The target is the pre-rRNA-processing protein TSR2 from Blastocystis, and the binder is a 75-residue minibinder.

Target sequence: MSQSPQGFEALVLAVRLVMAKWATLTHAVENDWAGGDSLMMKRLMENDLLMNIQERWNASGKNAEMYKEEISEFLLGEMSDTFNCELEDGSDQEIAEIILHFYKACREGDMSVVNNFIQKNQNLIEGVNKYLEATRNYRQYDGEDDGEMNMDDYEEVEMEEEKPKNQPDEDGWIIV

Starting binder sequence: SPRSRRPRVRVRTERTPDGREIILLRLDVPAEPEDVASIIRFMRRRYKNPEIRVRPVPGGVEILIDIDPKSEVAQ

Predicted complex (target, then binder):
Amino acid sequence: MSQSPQGFEALVLAVRLVMAKWATLTHAVENDWAGGDSLMMKRLMENDLLMNIQERWNASGKNAEMYKEEISEFLLGEMSDTFNCELEDGSDQEIAEIILHFYKACREGDMSVVNNFIQKNQNLIEGVNKYLEATRNYRQYDGEDDGEMNMDDYEEVEMEEEKPKNQPDEDGWIIV
Amino acid sequence: SPRSRRPRVRVRTERTPDGREIILLRLDVPAEPEDVASIIRFMRRRYKNPEIRVRPVPGGVEILIDIDPKSEVAQ
């Protein structure tokens, strides 16, 4: 008999919000560190994570346990392999710990942790929905025609050209 | 063009006792000035008044970004 777990739907949304708040991943996508279609690569990574969570959610006993290291090693590997980004800031551990906390709370029937997190980040939900819609079908093919001309920009010249030269400090840093 | 140019990025962060976040990015060759500029534009869009410093290092470039994580701007 299928359980209609509203708890899982809330957990999924919370995880998507955690991923949306992860600045390093957002930066990797916006600068296309995956070498093409980084937004779709983010969606695939997120889907793989959520499928793993779903498997545990649908299991019982020992098969329902999740461990922080499973999540953090997945995130570390995906950032390195897909986005060419080596995480040395502990963010894989931090994100993993948050996701594990949400999973455990929801598994124990305490939805307040996830619901409070969703409420606090309600302003991000519209952006998450747009991202899900934009990545629902693979952007396929159609871009083959490379008639890309994009540049319309605008003739307007960049104005902020180099400001008065900032000098490097004793350690070589230049303030920008 | 999809000339797949993907500089390796190493990310380190730490949070100061007063709540600011320091993000250190190291972009290894073949990073180009536009890779650095893109990061700077992203941080300026996402946070109010980020303090950003850049320096060349052997094998690449480092970018230090000092931000108030509570100043993140909603998209």
């Amino acid at each position: 008999m299928s359980q209609s777990p509203q708890g899982f739907e809330a957990l999924v949304l919370a995880v998507r919000l955690v991923m949306a708040k992860w600045a390093t991943l957002t930066h990797a996508v916006e600068n296309d560190w995956a070498g093409g279609d980084s937004l779709m690569m983010k969606r695939l990574m997120e889907n793989d994570l959520l499928m793993n969570i779903q498997e545990r959610w649908n299991a019982s006993g020992k098969n329902a346990e999740m461990y922080k290291e499973e999540i953090s090693e997945f995130l570390l590997g995906e950032m390195s392999d897909t986005f060419n980004c080596e995480l040395e800031d502990g963010s894989d551990q931090e994100i993993a710990e948050i996701i594990l906390h949400f999973y455990k709370a929801c598994r124990e029937g305490d939805m307040s942790v996830v619901n409070n997190f969703i409420q606090k980040n309600q302003n991000l939900i519209e952006g998450v929905n747009k991202y899900l819609e934009a990545t629902r079908n693979y952007r396929q093919y159609d871009g083959e025609d490379d008639g890309e001309m994009n540049m319309d920009d605008y003739e307007e010249v960049e104005m902020e050209e180099e400001k008065p030269k900032n000098q490097p400090d004793e350690d070589g840093w230049i303030i920008v | 063009s999809p000339r797949s140019r993907r500089p390796r990025v190493r990310v380190r962060t730490e949070r100061t006792p007063d709540g600011r976040e320091i993000i250190l990015l190291r972009l290894d060759v073949p990073a180009e000035p536009e890779d650095v500029a893109s990061i700077i534009r992203f941080m300026r869009r996402r946070y109010k008044n980020p303090e950003i410093r850049v320096r060349p290092v052997p094998g690449g470039v480092e970018i230090l970004i000092d931000i108030d994580p509570k100043s993140e701007v909603a998209q």

The site on TSR2 has three main parts: a helix and loop running from T24 to G36, an acidic strand with its flanking loops from N84 to D89, and a C-terminal tail ending in the hydrophobic residues W173 to V176. In the starting design, the binder's first strand pairs with the acidic strand, its first helix lies against the target helix, and its third strand pairs with the tail. All structures and binding effects described here come from computation, and none has been measured.

## Variant 1: V54->N and R55->K

Comparing V54->N plus R55->K with the running best, here the starting design, gives the predicted advantage to the running best. Both positions are in the binder's third strand. V54 pairs its backbone with target I174 and rests against V176, while binder R55 lies along target G172 and W173 and hydrogen bonds to the D171 backbone. The variant cannot be placed reliably, so its contacts are unknown. A polar amide may suit the hydrophobic tail less than valine does, but either mutation could be responsible.

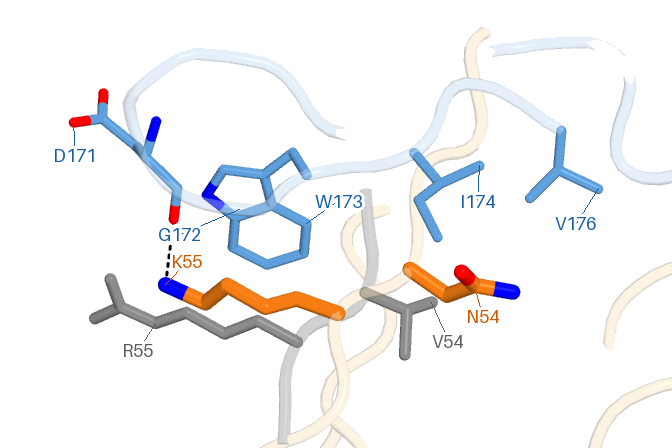
V54->N and R55->K near target D171, G172, W173, I174 and V176, with old side chains gray, new ones orange and target residues blue. Here and below, any dashes link polar atoms that lie close in one sampled model; a bond that most other predictions lack is treated as absent in the text.

## Variant 2: F42->A and R55->F

F42->A with R55->F is expected to leave affinity about intact, and the running best stays. In the binder's first helix, F42 covers target T26, H27 and E30, whereas alanine only grazes E30 and N31. Binder F55 finds no lasting partner. The binder also shifts: its I39 backbone gains a hydrogen bond to target N31, while its R44 and I52 let go of target V176. Gains and losses may offset each other, and the ring at position 42 appears dispensable.

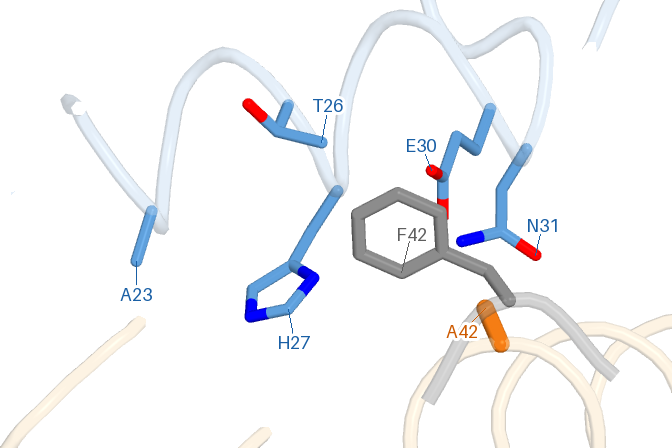
F42->A with target A23, T26, H27, E30 and N31.

## Variant 3: A37->E

With A37->E, the binder is predicted to bind much as before, and the mutation is not kept. Neither alanine nor glutamate at this first-helix position makes sustained contact with the target, which probably explains the tolerance. Elsewhere, binder R8 loses its hydrogen bond to target N84 at no apparent cost.

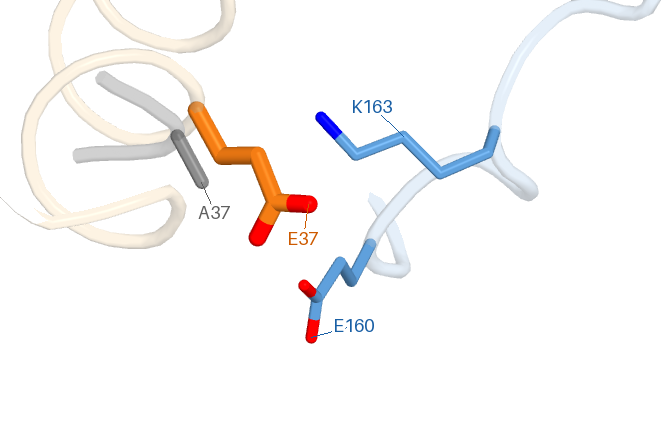
A37->E with target E160 and K163.

## Variant 4: I52->Y

Between I52->Y and the running best, predicted binding favors the running best. Binder I52, in the third strand, holds target V176 through both backbone hydrogen bonding and packing. No dependable bound structure emerges for the variant. One possibility is that the larger, more polar tyrosine fits poorly where the strand meets the end of the tail.

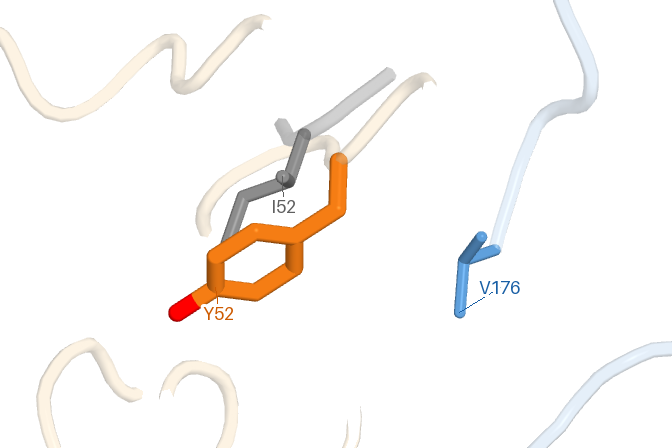
I52->Y beside target V176.

## Variant 5: R10->L and Y47->P

R10->L with Y47->P is expected to lower affinity sharply, so both are dropped. R10, in the binder's first strand, lies against target E86 and E88, and binder loop residue Y47 only brushes target A23. The variant's position on the target is uncertain. Leucine removes a positive charge beside acidic residues and proline restricts the loop backbone, so either could do harm.

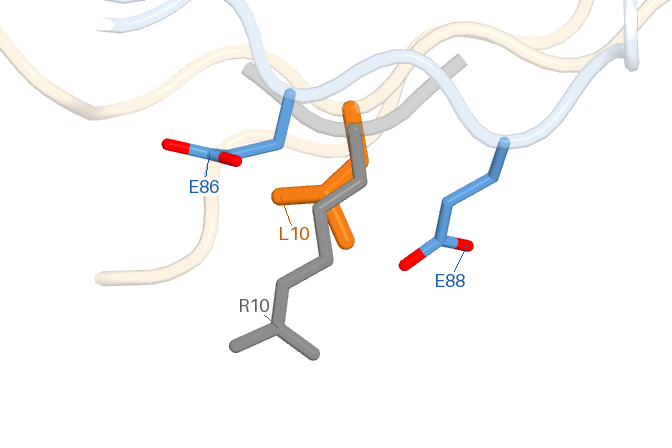
R10->L with target E86 and E88.

## Variant 6: R6->E and R55->E

Carrying R6->E and R55->E, the binder is predicted to bind far less readily, and the running best stands. Binder loop residue R6 hydrogen bonds to the backbones of target A34 and T82 and packs against A34 and G35, while binder R55 reaches the tail at target D171. The new contacts cannot be assigned with confidence. Reversing both charges against such an acidic target plausibly causes repulsion, though the share of each is unknown.

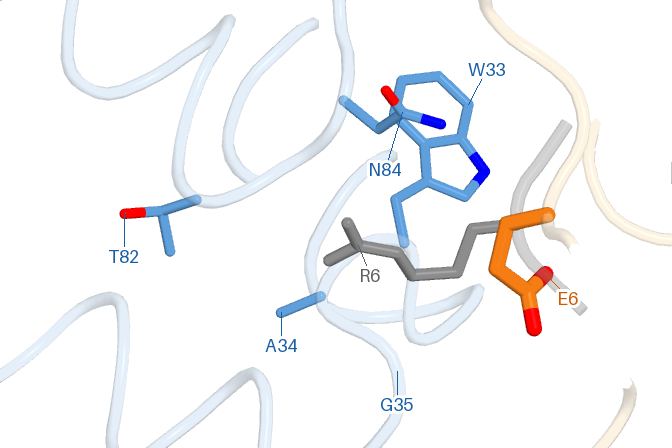
R6->E, with the variant laid onto the earlier design's pose, among target W33, A34, G35, T82 and N84.

## Variant 7: R55->Q

Set against the running best, R55->Q comes out behind in predicted binding and is not kept. Glutamine is neutral and shorter than arginine, so it may hold target D171, G172 and W173 less well, but there is no reliable structure to confirm this. Position 55 matters on its own here. Charge may not be the whole reason, since neutral phenylalanine is tolerated there alongside F42->A.

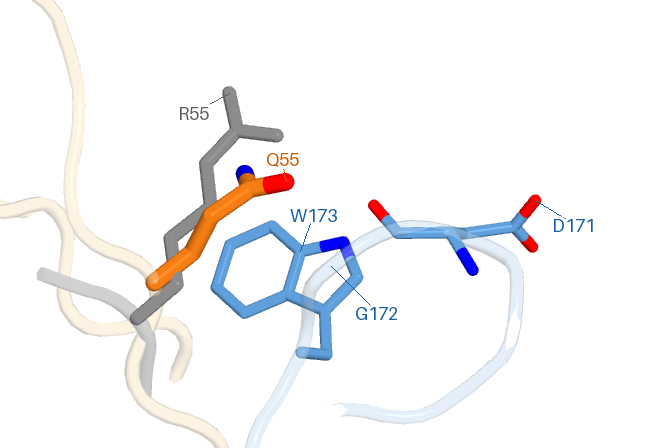
R55->Q with target D171, G172 and W173.

## Variant 8: R12->H and Y47->V

R12->H with Y47->V is expected to reduce affinity greatly, leaving the starting design as the running best. Binder R12, in the first strand, rests on target E88, while binder Y47 has only its glancing contact with target A23. How the variant would sit is unresolved. A shorter, mostly neutral histidine may complement the acidic strand poorly, but losing the loop tyrosine could matter too.

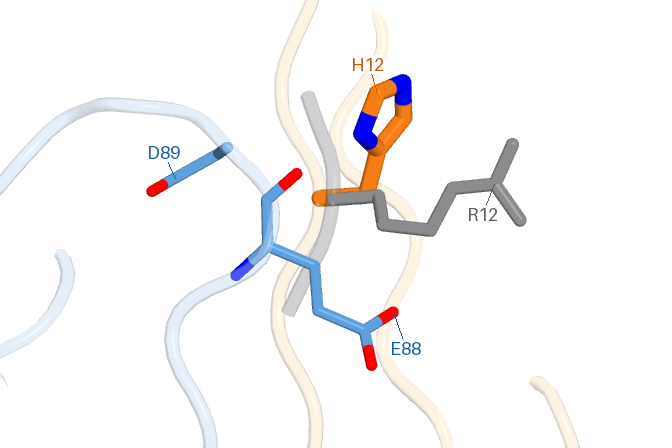
R12->H with target E88 and D89.

## Variant 9: S38->R and E62->D

With S38->R and E62->D, the binder is predicted to bind more readily, and this variant becomes the running best. In the binder's first helix, S38 hydrogen bonds to target N31, which the arginine only skims. In the fourth strand, D62 packs against target W173 just as E62 does. Binder R46 also gains contact with target T26. These contacts do not clearly explain the gain. Added positive charge may suit the acidic target, but neither mutation is tested alone.

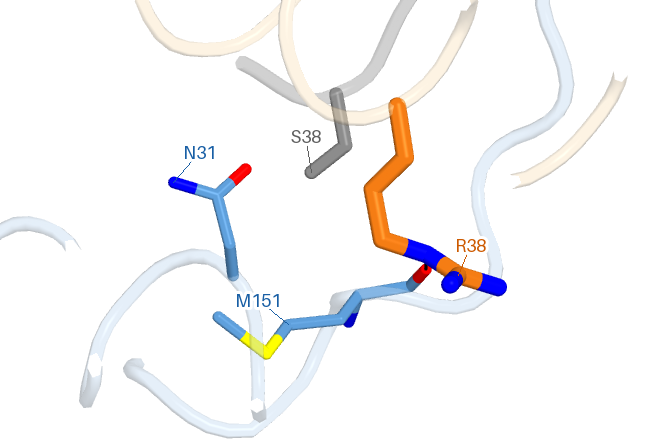
S38->R with target N31 and M151.

## Variant 10: R8->L and R41->K

For R8->L plus R41->K versus the running best, the computed advantage goes to the running best. Binder loop residue R8 forms a salt bridge with target E86 and hydrogen bonds to S80 and N84. Leucine still packs against N84 and E86 but cannot make those polar interactions. In the binder's first helix, K41 loses the faint contact of R41 with target D153. The lost salt bridge is a plausible cause, though the paired mutations leave this open.

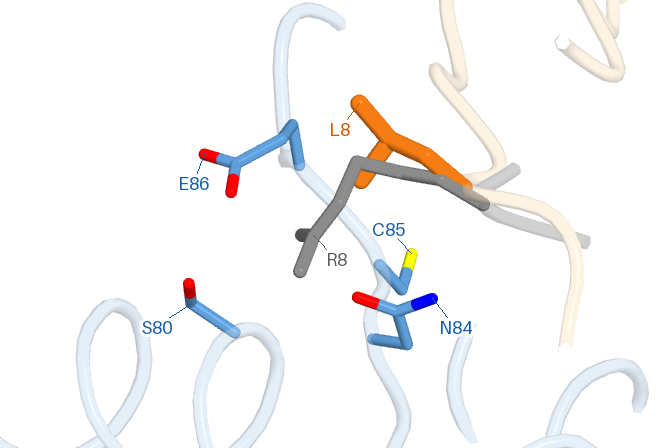
R8->L with target S80, N84, C85 and E86.

## Variant 11: F42->D and R55->M

F42->D with R55->M is expected to leave affinity roughly unchanged, and neither is carried forward. Binder D42 keeps the packing that F42 now makes against target E30 and N31 and adds a hydrogen bond to N31. It also brings a negative charge close to E30, which may cancel the benefit. Binder M55 lies along target G172 and W173 as the arginine does, suggesting that a long nonpolar chain can supply this contact.

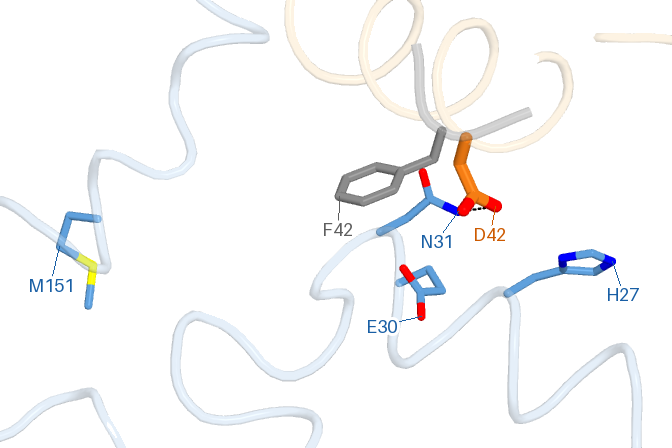
F42->D with target H27, E30, N31 and M151.

## Variant 12: V11->I and I23->Y

Given V11->I and I23->Y, the binder is predicted to bind less readily, so the running best is retained. In the first strand, I11 preserves backbone pairing with target E86, E88 and D89 and contact with T24, but trades packing against W33 for L87. In the second strand, Y23 brushes target A23 as well as the H27 that I23 grazes. Other contacts rearrange: binder T13 gains a hydrogen bond to target D89, for example, while binder P7 and R8 lose theirs to target N84 and S80, respectively. These mixed changes point to no single cause.

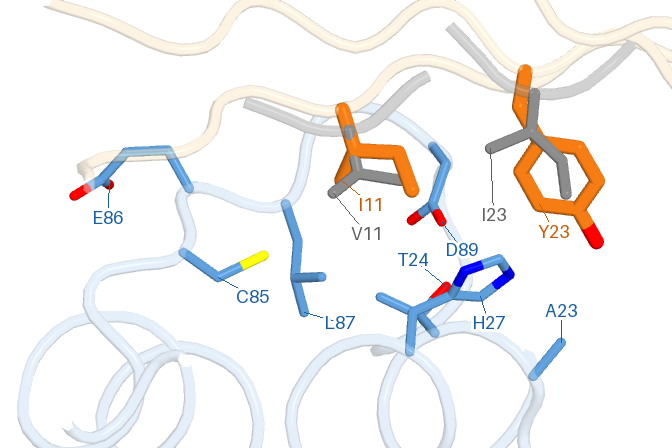
V11->I and I23->Y with target A23, T24, H27, C85, E86, L87 and D89.

## Variant 13: R12->Q and R44->M

Compared with the running best, R12->Q plus R44->M is at a predicted disadvantage and is set aside. Binder Q12 stays against target E88 and adds a hydrogen bond to it. In the first helix, M44 cannot replace the hydrogen bond from R44 to the target V176 backbone. Binder P7 also loses its bond to target N84, and binder R46 leaves target T26. A looser hold on the tail, less positive charge, or both may outweigh the new bond.

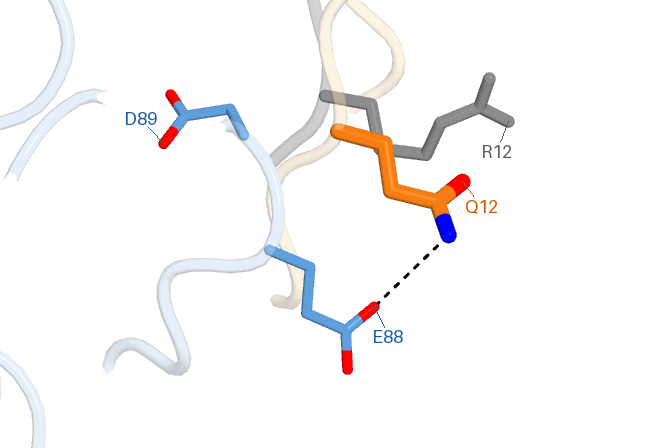
R12->Q with target E88 and D89.

## Variant 14: F42->N

F42->N is expected to raise affinity greatly, and this variant becomes the running best. Where phenylalanine simply packs against target E30 and N31, asparagine hydrogen bonds to the E30 backbone and to N31. Its amide can donate hydrogen bonds and lacks aspartate's negative charge, which probably suits this polar patch. Elsewhere, binder Y47 gains contact with target H27, binder R6 moves a hydrogen bond from the backbone of target W33 to that of D81, and binder R8 loses its bonds to target S80 and N84.

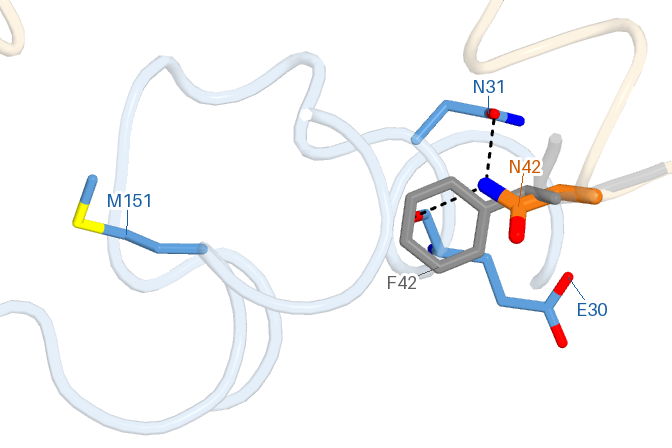
F42->N with target E30, N31 and M151.

## Variant 15: N42->L

With N42->L, the binder is predicted to bind far less readily, so asparagine stays. Leucine still touches target E30 and N31 but gives up the hydrogen bonds, and binder I39 loses its packing against N31. Because leucine and asparagine are similar in shape, the result suggests that hydrogen bonding matters more here than filling space.

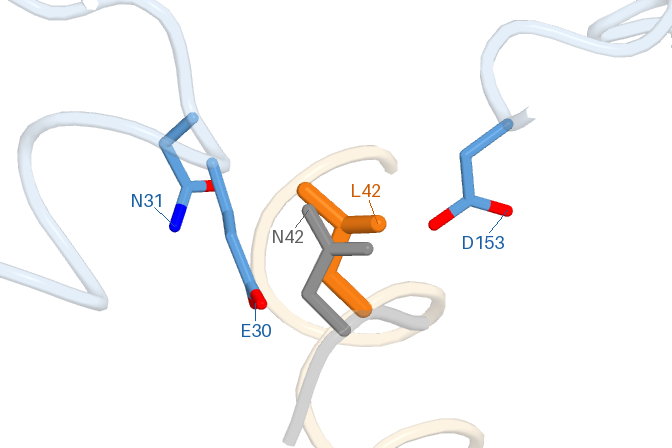
N42->L with target E30, N31 and D153.

## The resulting design

The overall best is variant 14, which carries S38->R, F42->N and E62->D. It is predicted to bind far better than the starting design, and its interface is modelled with confidence.

Final binder sequence: SPRSRRPRVRVRTERTPDGREIILLRLDVPAEPEDVARIIRNMRRRYKNPEIRVRPVPGGVDILIDIDPKSEVAQ

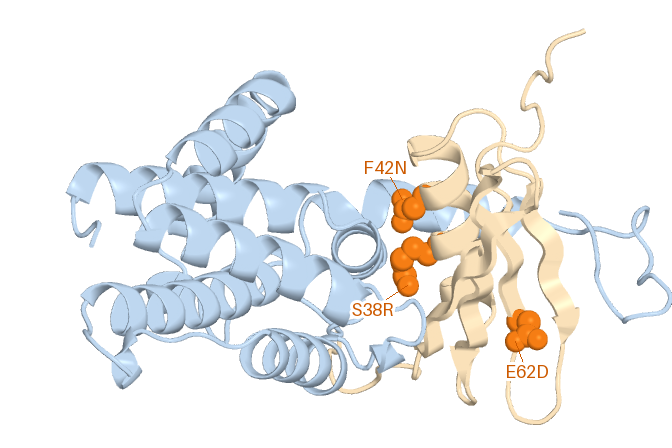
The whole final complex, with the target pale blue, the binder pale orange and the side chains that differ from the start as orange spheres.

## What TSR2 wants from a binder

The predictions favor a binder that pairs backbones with both the acidic strand and the tail. Binder V9 and V11 pair along target N84 to D89 and pack against W33, while binder I52 and V54 pair with target V176 and I174. Compact, branched hydrophobic side chains appear to suit these positions, as variants containing V11->I, I52->Y or V54->N all fall behind, although only I52->Y is tested alone.

Against the target helix, the clearest predicted preference is for asparagine at binder position 42, a small neutral side chain that hydrogen bonds to target E30 and N31. Phenylalanine and leucine do far less well. Binder R38 and D62 are favored as a pair.

Around these anchors, the predictions favor keeping arginine at binder positions 6, 8, 10, 12 and 44 and tyrosine at 47, with the caution that this evidence comes from paired mutations. Position 55 seems to need a side chain that can lie along target W173: arginine serves, and methionine is tolerated alongside F42->D. The changes to avoid are glutamine at 55, tyrosine at 52, a hydrophobic replacement for N42, and removal or reversal of the positive charges facing the target's acidic strand.